The starting design was a nanobody that sat against an FHA domain-containing protein from a Bdellovibrionales bacterium, using framework residues as well as all three CDR loops. Structures and binding effects alike were evaluated by computer, not measured.

Target sequence: MTQRKRRPRRRAGNKEQSHRLIGWLVSYQNDEMGESHEIRSGRTLISSKNGLDGKVIELHEQSIAAPHSAMNASPQHQLVLQDIFSPSGTFLQRSADKDESKVNGPIEVHHGDWIRIGEQTKFQVCLIDAPHRM

Starting nanobody: QVQLQESGGGLVQPGGSLRLSCIASGRDRSLDVTGWFRQVPGKERTFVSGIIVNIGETYYVNSVKGRFTISRDRAKNTVYLQMNSLKPEDTAVYYCAAKQFRPSLDYWGQGTQVTVSS

The predicted pose of the binder on its target:
Amino acid sequence: MTQRKRRPRRRAGNKEQSHRLIGWLVSYQNDEMGESHEIRSGRTLISSKNGLDGKVIELHEQSIAAPHSAMNASPQHQLVLQDIFSPSGTFLQRSADKDESKVNGPIEVHHGDWIRIGEQTKFQVCLIDAPHRM
Amino acid sequence: QVQLQESGGGLVQPGGSLRLSCIASGRDRSLDVTGWFRQVPGKERTFVSGIIVNIGETYYVNSVKGRFTISRDRAKNTVYLQMNSLKPEDTAVYYCAAKQFRPSLDYWGQGTQVTVSS
Repeated sequence: MTQRKRRPRRRAGNKEQSHRLIGWLVSYQNDEMGESHEIRSGRTLISSKNGLDGKVIELHEQSIAAPHSAMNASPQHQLVLQDIFSPSGTFLQRSADKDESKVNGPIEVHHGDWIRIGEQTKFQVCLIDAPHRM
Repeated sequence: QVQLQESGGGLVQPGGSLRLSCIASGRDRSLDVTGWFRQVPGKERTFVSGIIVNIGETYYVNSVKGRFTISRDRAKNTVYLQMNSLKPEDTAVYYCAAKQFRPSLDYWGQGTQVTVSS
């Protein structure tokens, strides 16, 4: 049994595997009980403002640009993060590392990694382990 | 090391079209992301459209989607913004922007005025 909010009616169409749920961005920075954003296959923009074409995770920190970065997720549960136009930067910290690295071009992100969007906003990346696909 | 020069702005009636051009010059002209922002006096500069050069992935704000098209001519080191069905709300100074990833550098043009007025 899941407690997640359900989407309205599944979309009809031949784009199977698009919008497949593959994981979440999770943060405890603004709410000790946690906040999450779904990661679905396809493209998701990370931005300080909505009103961009496509799916947007809207974040409310002054240093975050509009748009800031993009995630591209595959139906095989691979996640790629890329900066677009962020003055404050996009950063990745591998789960075993103490230090961040700056994200410029596309880089694969793994379960347990941390990403930082702008100066202060951080998420842990949670990815569902991908089962075999036919 | 890169300079961006916009051109193609001007005065146009509502419903009209303009094509903006941004030419990149300088020694290292390897740009990874290019795009357009616009600014109305007294307000912050806002994103209009962008393109990731090597894969051609494009981005738009909803208010221009379907009316504006970003494109790039790599041989001419030029990015274009084709603006159709122009509205008075599109009146602004349009800035070309570019990002180089390695090393991480941002570039801005000086802007070109677009005025949509009946």

I number each chain sequentially, without an antibody scheme. The target's Phe85 lay among the nanobody's Val33, Phe37, Phe47, Ala97 and Lys99, and that lysine also formed a salt bridge with target Asp83. In CDR2, Glu57, Thr58 and Tyr59 gathered around target Arg43, while framework residues Tyr60, Asn62 and Lys65 held the target loop bearing Gly51 and Asp53.

The first variant, with tryptophan in place of Tyr59, was seemingly a weaker binder when modelled with the target. The tyrosine had rested against target Arg43, Leu45 and Ile84. Tryptophan kept the first two but lost Ile84, and the nanobody's Ala97 came off target Phe85, suggesting that the larger ring fitted less well. The starting design remained the incumbent, the best so far and the basis for the next edit.

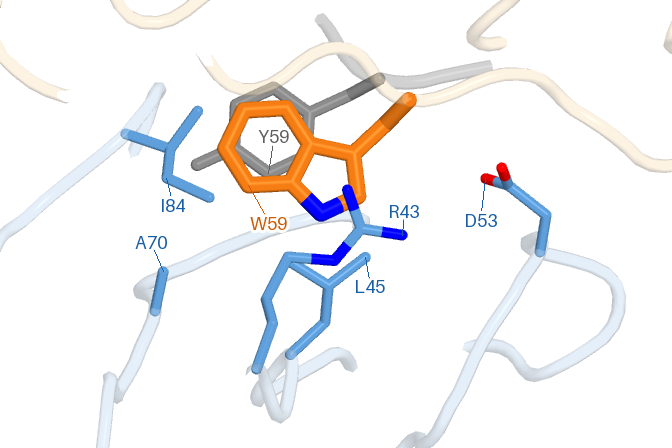
Tryptophan (orange) in place of Tyr59 (gray), with target Arg43, Leu45 and Ile84 among the residues in blue. The close-ups each come from a single predicted structure, whose polar contacts are dashed; the description keeps to bonds found in a majority of the models.

For phenylalanine in place of Tyr59 plus tryptophan in place of Lys99 in CDR3, the predicted binding outlook was strongly negative. The nanobody could not be placed reliably. Tryptophan would remove the charge facing target Asp83 and add bulk beside Phe85, but this pair alone could not assign blame.

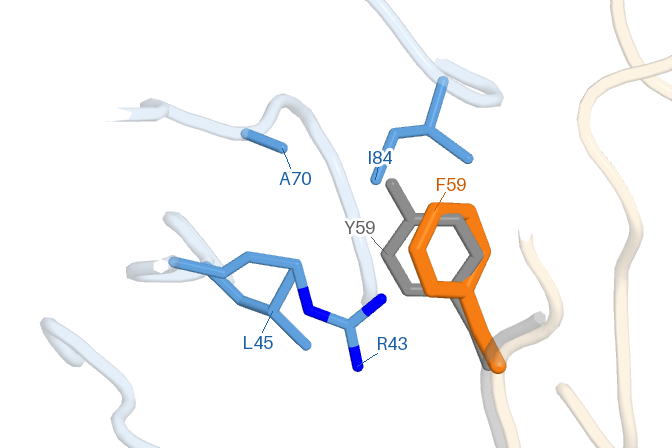
Phenylalanine in place of Tyr59, laid onto the earlier pose beside target Arg43, Leu45, Ala70 and Ile84.

When serine was introduced in place of Phe101 in CDR3, the complex was predicted to be weaker. The ring had covered target Asn104 and Gly105, whereas serine reached only Asn104, and the nanobody's Tyr59 lost target Ile84. New contacts nearby apparently did not make up for the lost packing.

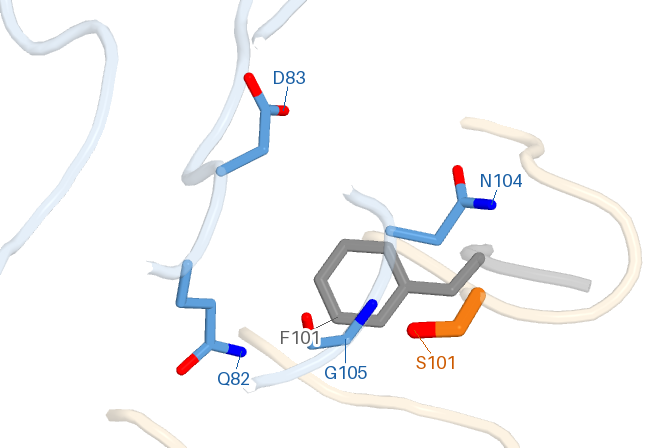
Serine in place of Phe101, near target Asn104 and Gly105.

Aspartate in place of Tyr59, together with tyrosine in place of Ser104 in CDR3, sent predicted binding sharply downward. No dependable pose emerged. The first edit put a charge where a ring had met hydrophobic side chains, and the second replaced a small hydrogen-bond partner of target Lys102. Either could have hurt.

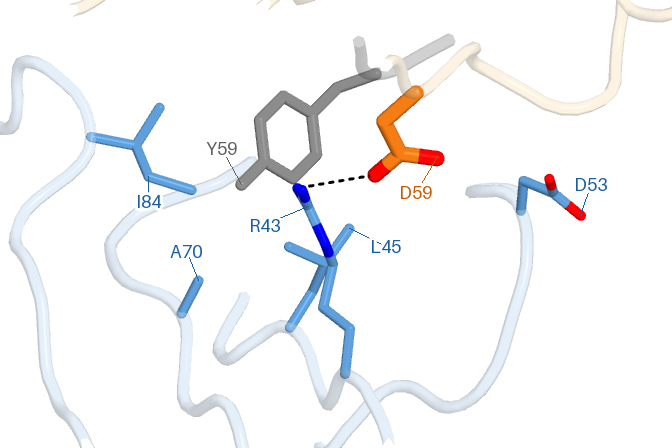
Aspartate in place of Tyr59, with target Arg43, Leu45, Asp53 and Ile84.

The variant with asparagine in place of Lys99 and glycine in place of Phe101 was modelled as a much weaker binder. Its position on the target was uncertain. CDR3 had given up both the charge paired with target Asp83 and the ring over Asn104 and Gly105, and glycine may also have loosened the loop.

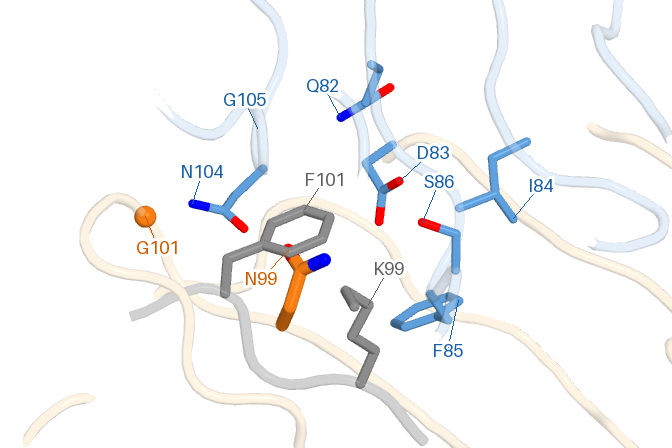
Asparagine in place of Lys99 and glycine in place of Phe101, near target Asp83, Phe85 and Asn104.

With serine in place of Gly35 in CDR1 and glutamate in place of Ala98 in CDR3, the computed outlook was negative. Both positions only grazed target Phe85 before and after, while the nanobody's Asp106 and Trp108 gained contact with that ring. The contacts did not explain the decline.

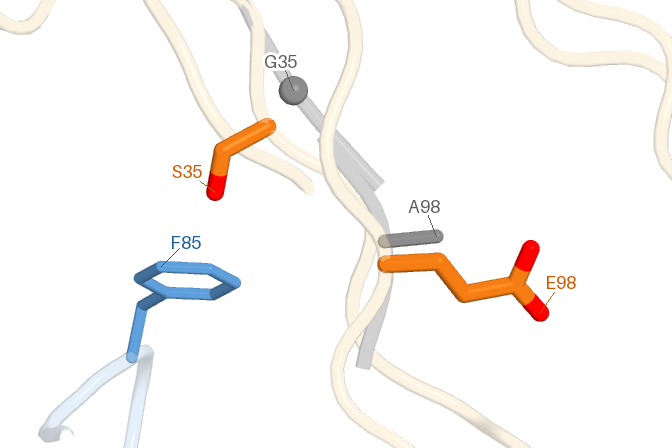
Glutamate in place of Ala98 and serine in place of Gly35, beside target Phe85.

When asparagine in place of Lys99 was introduced alone, the predicted complex was far weaker. Lysine had offered a long hydrocarbon stem to target Phe85 and a positive tip to Asp83. The short, neutral asparagine made no lasting contact, so reach, charge or both probably mattered. This edit could by itself account for the earlier drop seen alongside glycine at 101.

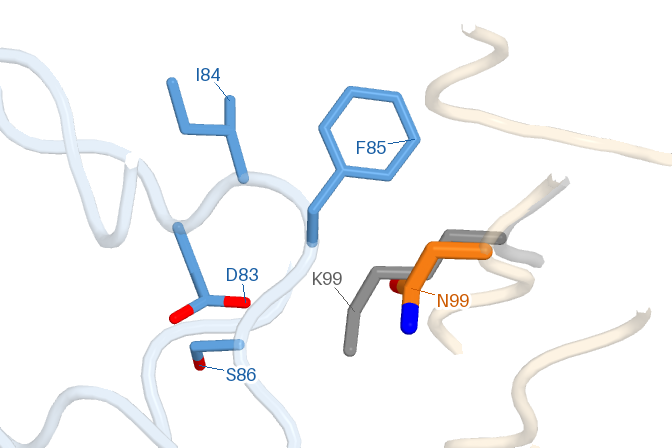
Asparagine in place of Lys99, with target Asp83, Ile84, Phe85 and Ser86.

Phenylalanine in place of Tyr59, on its own, moved predicted binding in no clear direction, and the incumbent stayed. The ring kept target Leu45 and Ile84 and traded Arg43 for Pro67. The hydroxyl therefore seemed dispensable in this background, which pointed to tryptophan at 99 as the likely problem in the earlier pair.

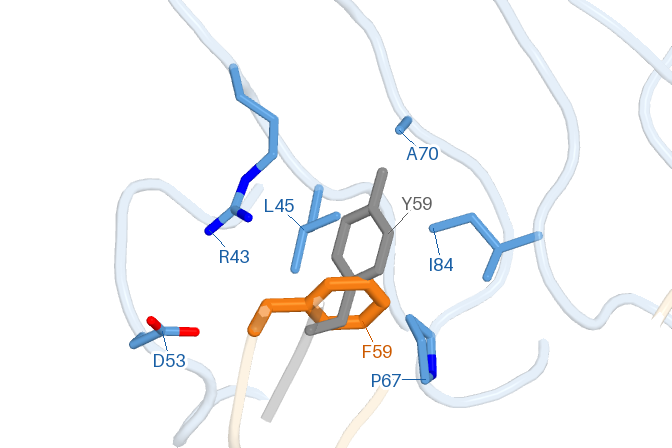
Phenylalanine in place of Tyr59, among target Arg43, Leu45, Pro67 and Ile84.

Modelled with the target, the variant with arginine in place of Gly35 was seemingly a far weaker binder. Glycine had sat just at the edge of target Phe85, and with arginine there was no convincing pose. A long, charged side chain probably had no room near the residues enclosing that ring.

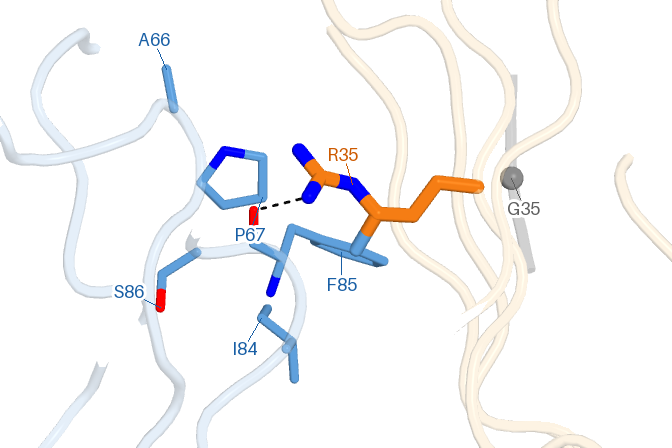
Arginine in place of Gly35, near target Pro67, Ile84 and Phe85.

For tyrosine in place of Asp32 in CDR1, combined with serine in place of Phe101, the predicted outlook was positive, and this variant became the incumbent. Aspartate had made no consistent contact. Tyrosine hydrogen-bonded to target Asp83 and lay against Asp83, Asn104 and Gly105, while serine touched Asn104.

Since the serine edit alone had been unfavorable, the tyrosine most likely supplied the gain. It covered surface that Phe101 had vacated, and it may also have helped by removing a negative charge near target Asp83.

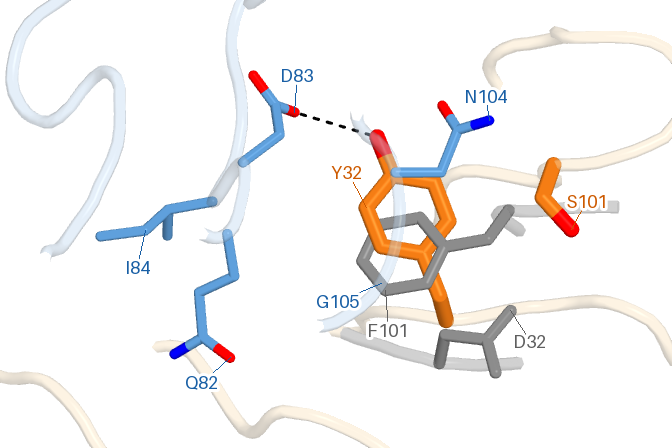
Tyrosine in place of Asp32 and serine in place of Phe101, with target Asp83, Asn104 and Gly105.

When asparagine in place of Ile55 and aspartate in place of Tyr59 were introduced into this incumbent's CDR2, the complex was predicted to be much weaker. It had no trustworthy pose. Ile55 had only brushed target Gln82 and Pro106, whereas Tyr59 had met Arg43, Leu45, Ala70 and Ile84 and hydrogen-bonded to Gln82. That made aspartate the likelier cause, although it was not isolated.

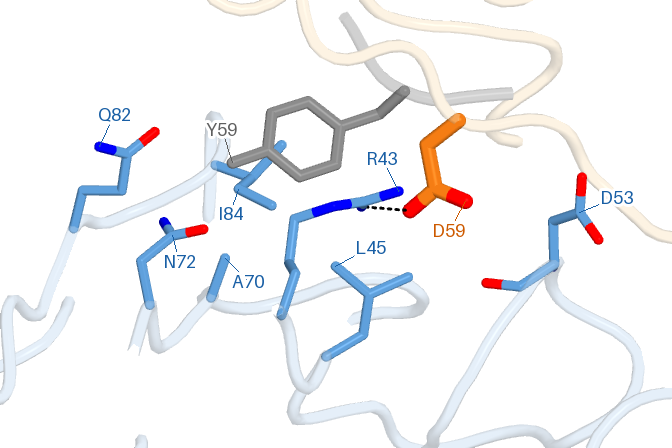
Aspartate in place of Tyr59, near target Arg43, Leu45, Gln82 and Ile84.

With leucine in place of Glu57 and threonine in place of Ser104, computed binding went steeply downward. Glutamate had formed a salt bridge with target Arg43 and hydrogen bonds with Asn72 and Gln82, none of which a leucine side chain can make. At nanobody position 104, the hydrogen bond switched from target Lys102 to Asn104. Losing the glutamate's network was a plausible cause, though the edits came together and Tyr32 also let go of target Asp83.

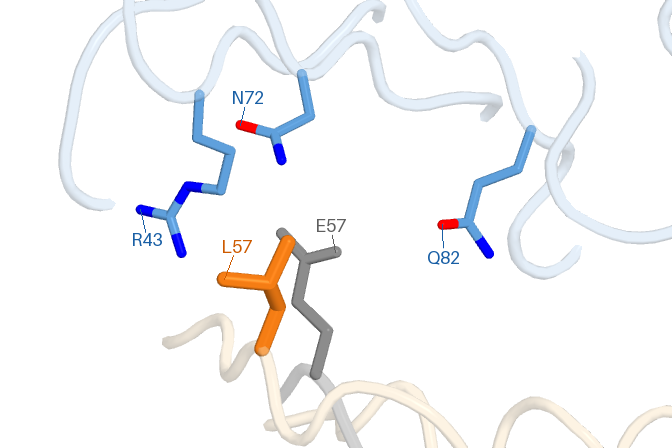
Leucine in place of Glu57, with target Arg43, Asn72 and Gln82.

The variant with histidine in place of Thr58 appeared, as modelled, to be a much weaker binder. The backbone hydrogen bond to target Arg43 disappeared, and histidine scarcely reached Arg43 or Asp53. The nanobody's Glu57 and Tyr32 also lost their hydrogen bonds to target Gln82 and Asp83, respectively. Beta-branched threonine may have been holding the backbone in a useful shape.

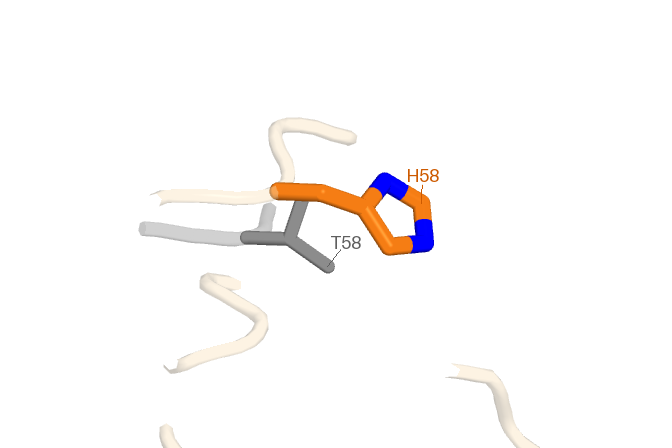
Histidine in place of Thr58, with no target residue close enough to be drawn.

For glycine in place of Tyr32 and aspartate in place of Gly35, the expected binding outlook was very poor. No reliable arrangement was found. The pair removed the ring that met target Asp83, Asn104 and Gly105 and added a charge near Phe85, so both edits were plausible liabilities.

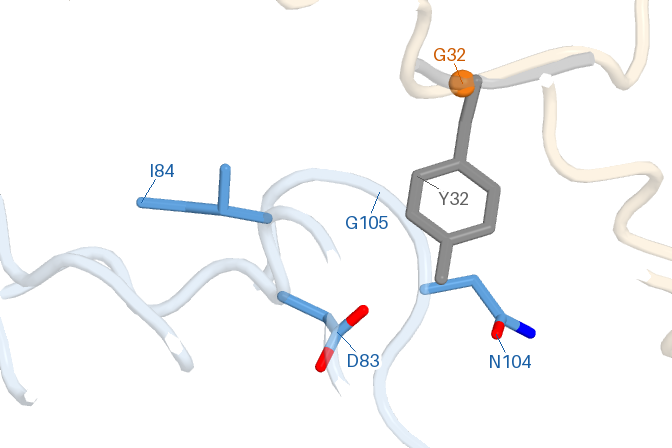
Glycine in place of Tyr32, laid onto the earlier pose beside target Asp83, Asn104 and Gly105.

When alanine in place of Glu57 and threonine in place of Tyr59 were introduced, the modelled complex was far weaker. Alanine lost the salt bridge and hydrogen bonds, merely skimming target Arg43. Threonine found a hydrogen bond to target Asp53 but retained only Leu45 from the tyrosine's packing. Together, the smaller side chains apparently left too much of this patch unengaged.

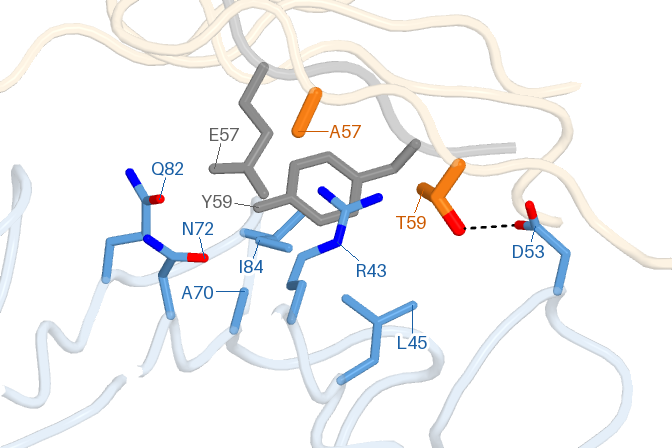
Threonine in place of Tyr59 and alanine in place of Glu57, near target Arg43, Leu45, Asp53 and Gln82.

Methionine in place of Thr34 in CDR1 moved predicted binding upward, and the variant became the incumbent. Both side chains had only marginal contact with target Phe85, and Tyr32 lost its packing against target Gly105, so the contacts did not explain the gain. Methionine may have improved the nanobody's internal packing beneath CDR1.

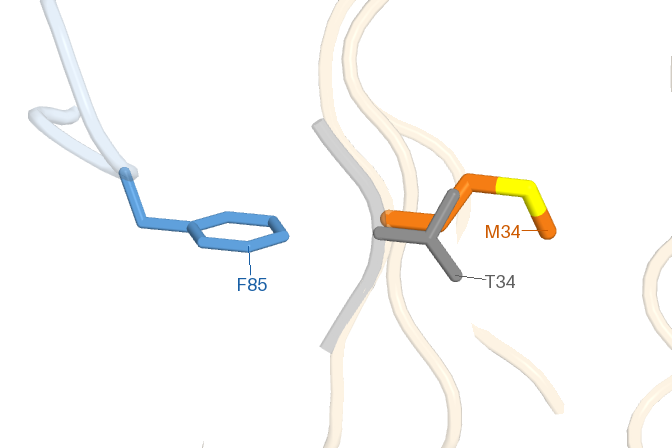
Methionine in place of Thr34, beside target Phe85.

The variant with leucine in place of Val33 in CDR1 and serine in place of Gln100 in CDR3 was predicted to bind more weakly than that incumbent. Leucine met target Ile84 and Phe85 as valine had, and position 100 remained without a regular partner. Elsewhere some contacts formed, but Tyr32, Glu57 and Lys99 lost hydrogen bonds to target Asp83, Gln82 and Ser86, respectively. Either edit might have shifted how the loops sat.

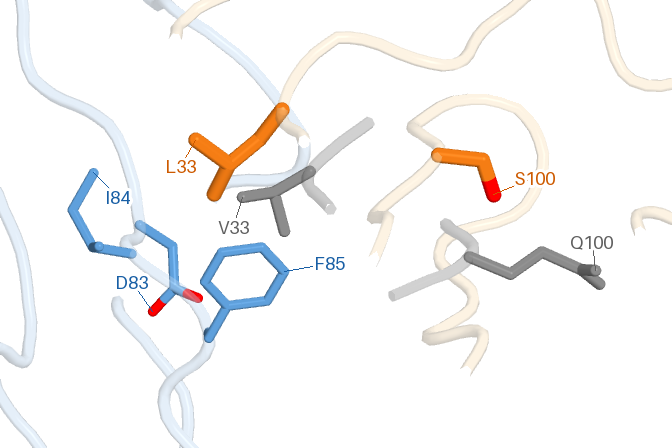
Leucine in place of Val33 and serine in place of Gln100, with target Asp83, Ile84 and Phe85.

The best design overall carried tyrosine in place of Asp32, methionine in place of Thr34 and serine in place of Phe101. It was predicted to bind better than the start, with a confidently modelled interface.

Final nanobody: QVQLQESGGGLVQPGGSLRLSCIASGRDRSLYVMGWFRQVPGKERTFVSGIIVNIGETYYVNSVKGRFTISRDRAKNTVYLQMNSLKPEDTAVYYCAAKQSRPSLDYWGQGTQVTVSS

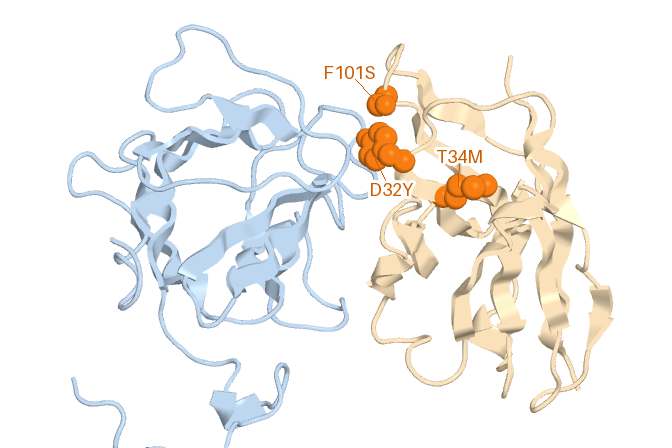
The whole final complex, with the target pale blue, the nanobody pale orange and the side chains that differ from the start as orange spheres.

Taken together, the predictions favored a binder that enclosed target Phe85 with Val33, Phe37, Phe47, Ala97 and Lys99. The long, positive lysine seemed worth keeping, although in the final model its polar partner was the backbone of target Ser86 instead of Asp83. Tyrosine at 32 suited target Asp83 and Asn104 by combining a hydrogen-bond donor with a flat ring. Methionine at 34 helped, perhaps indirectly, while serine at 101 was carried forward only alongside that tyrosine.

In CDR2, the predictions favored glutamate at 57 facing target Arg43, Asn72 and Gln82, threonine at 58, and a tyrosine-sized aromatic ring at 59 over target Leu45 and Ile84. Framework residues Tyr60, Asn62 and Lys65 still held the target's Asp53 loop, though no variant tested them. The clearest things to avoid were asparagine at 99, arginine at 35, histidine at 58 and, less severely, tryptophan at 59. Paired edits also argued, with less certainty, against removing the charge at 57, putting a small polar or acidic residue at 59, or giving up glycine at 35.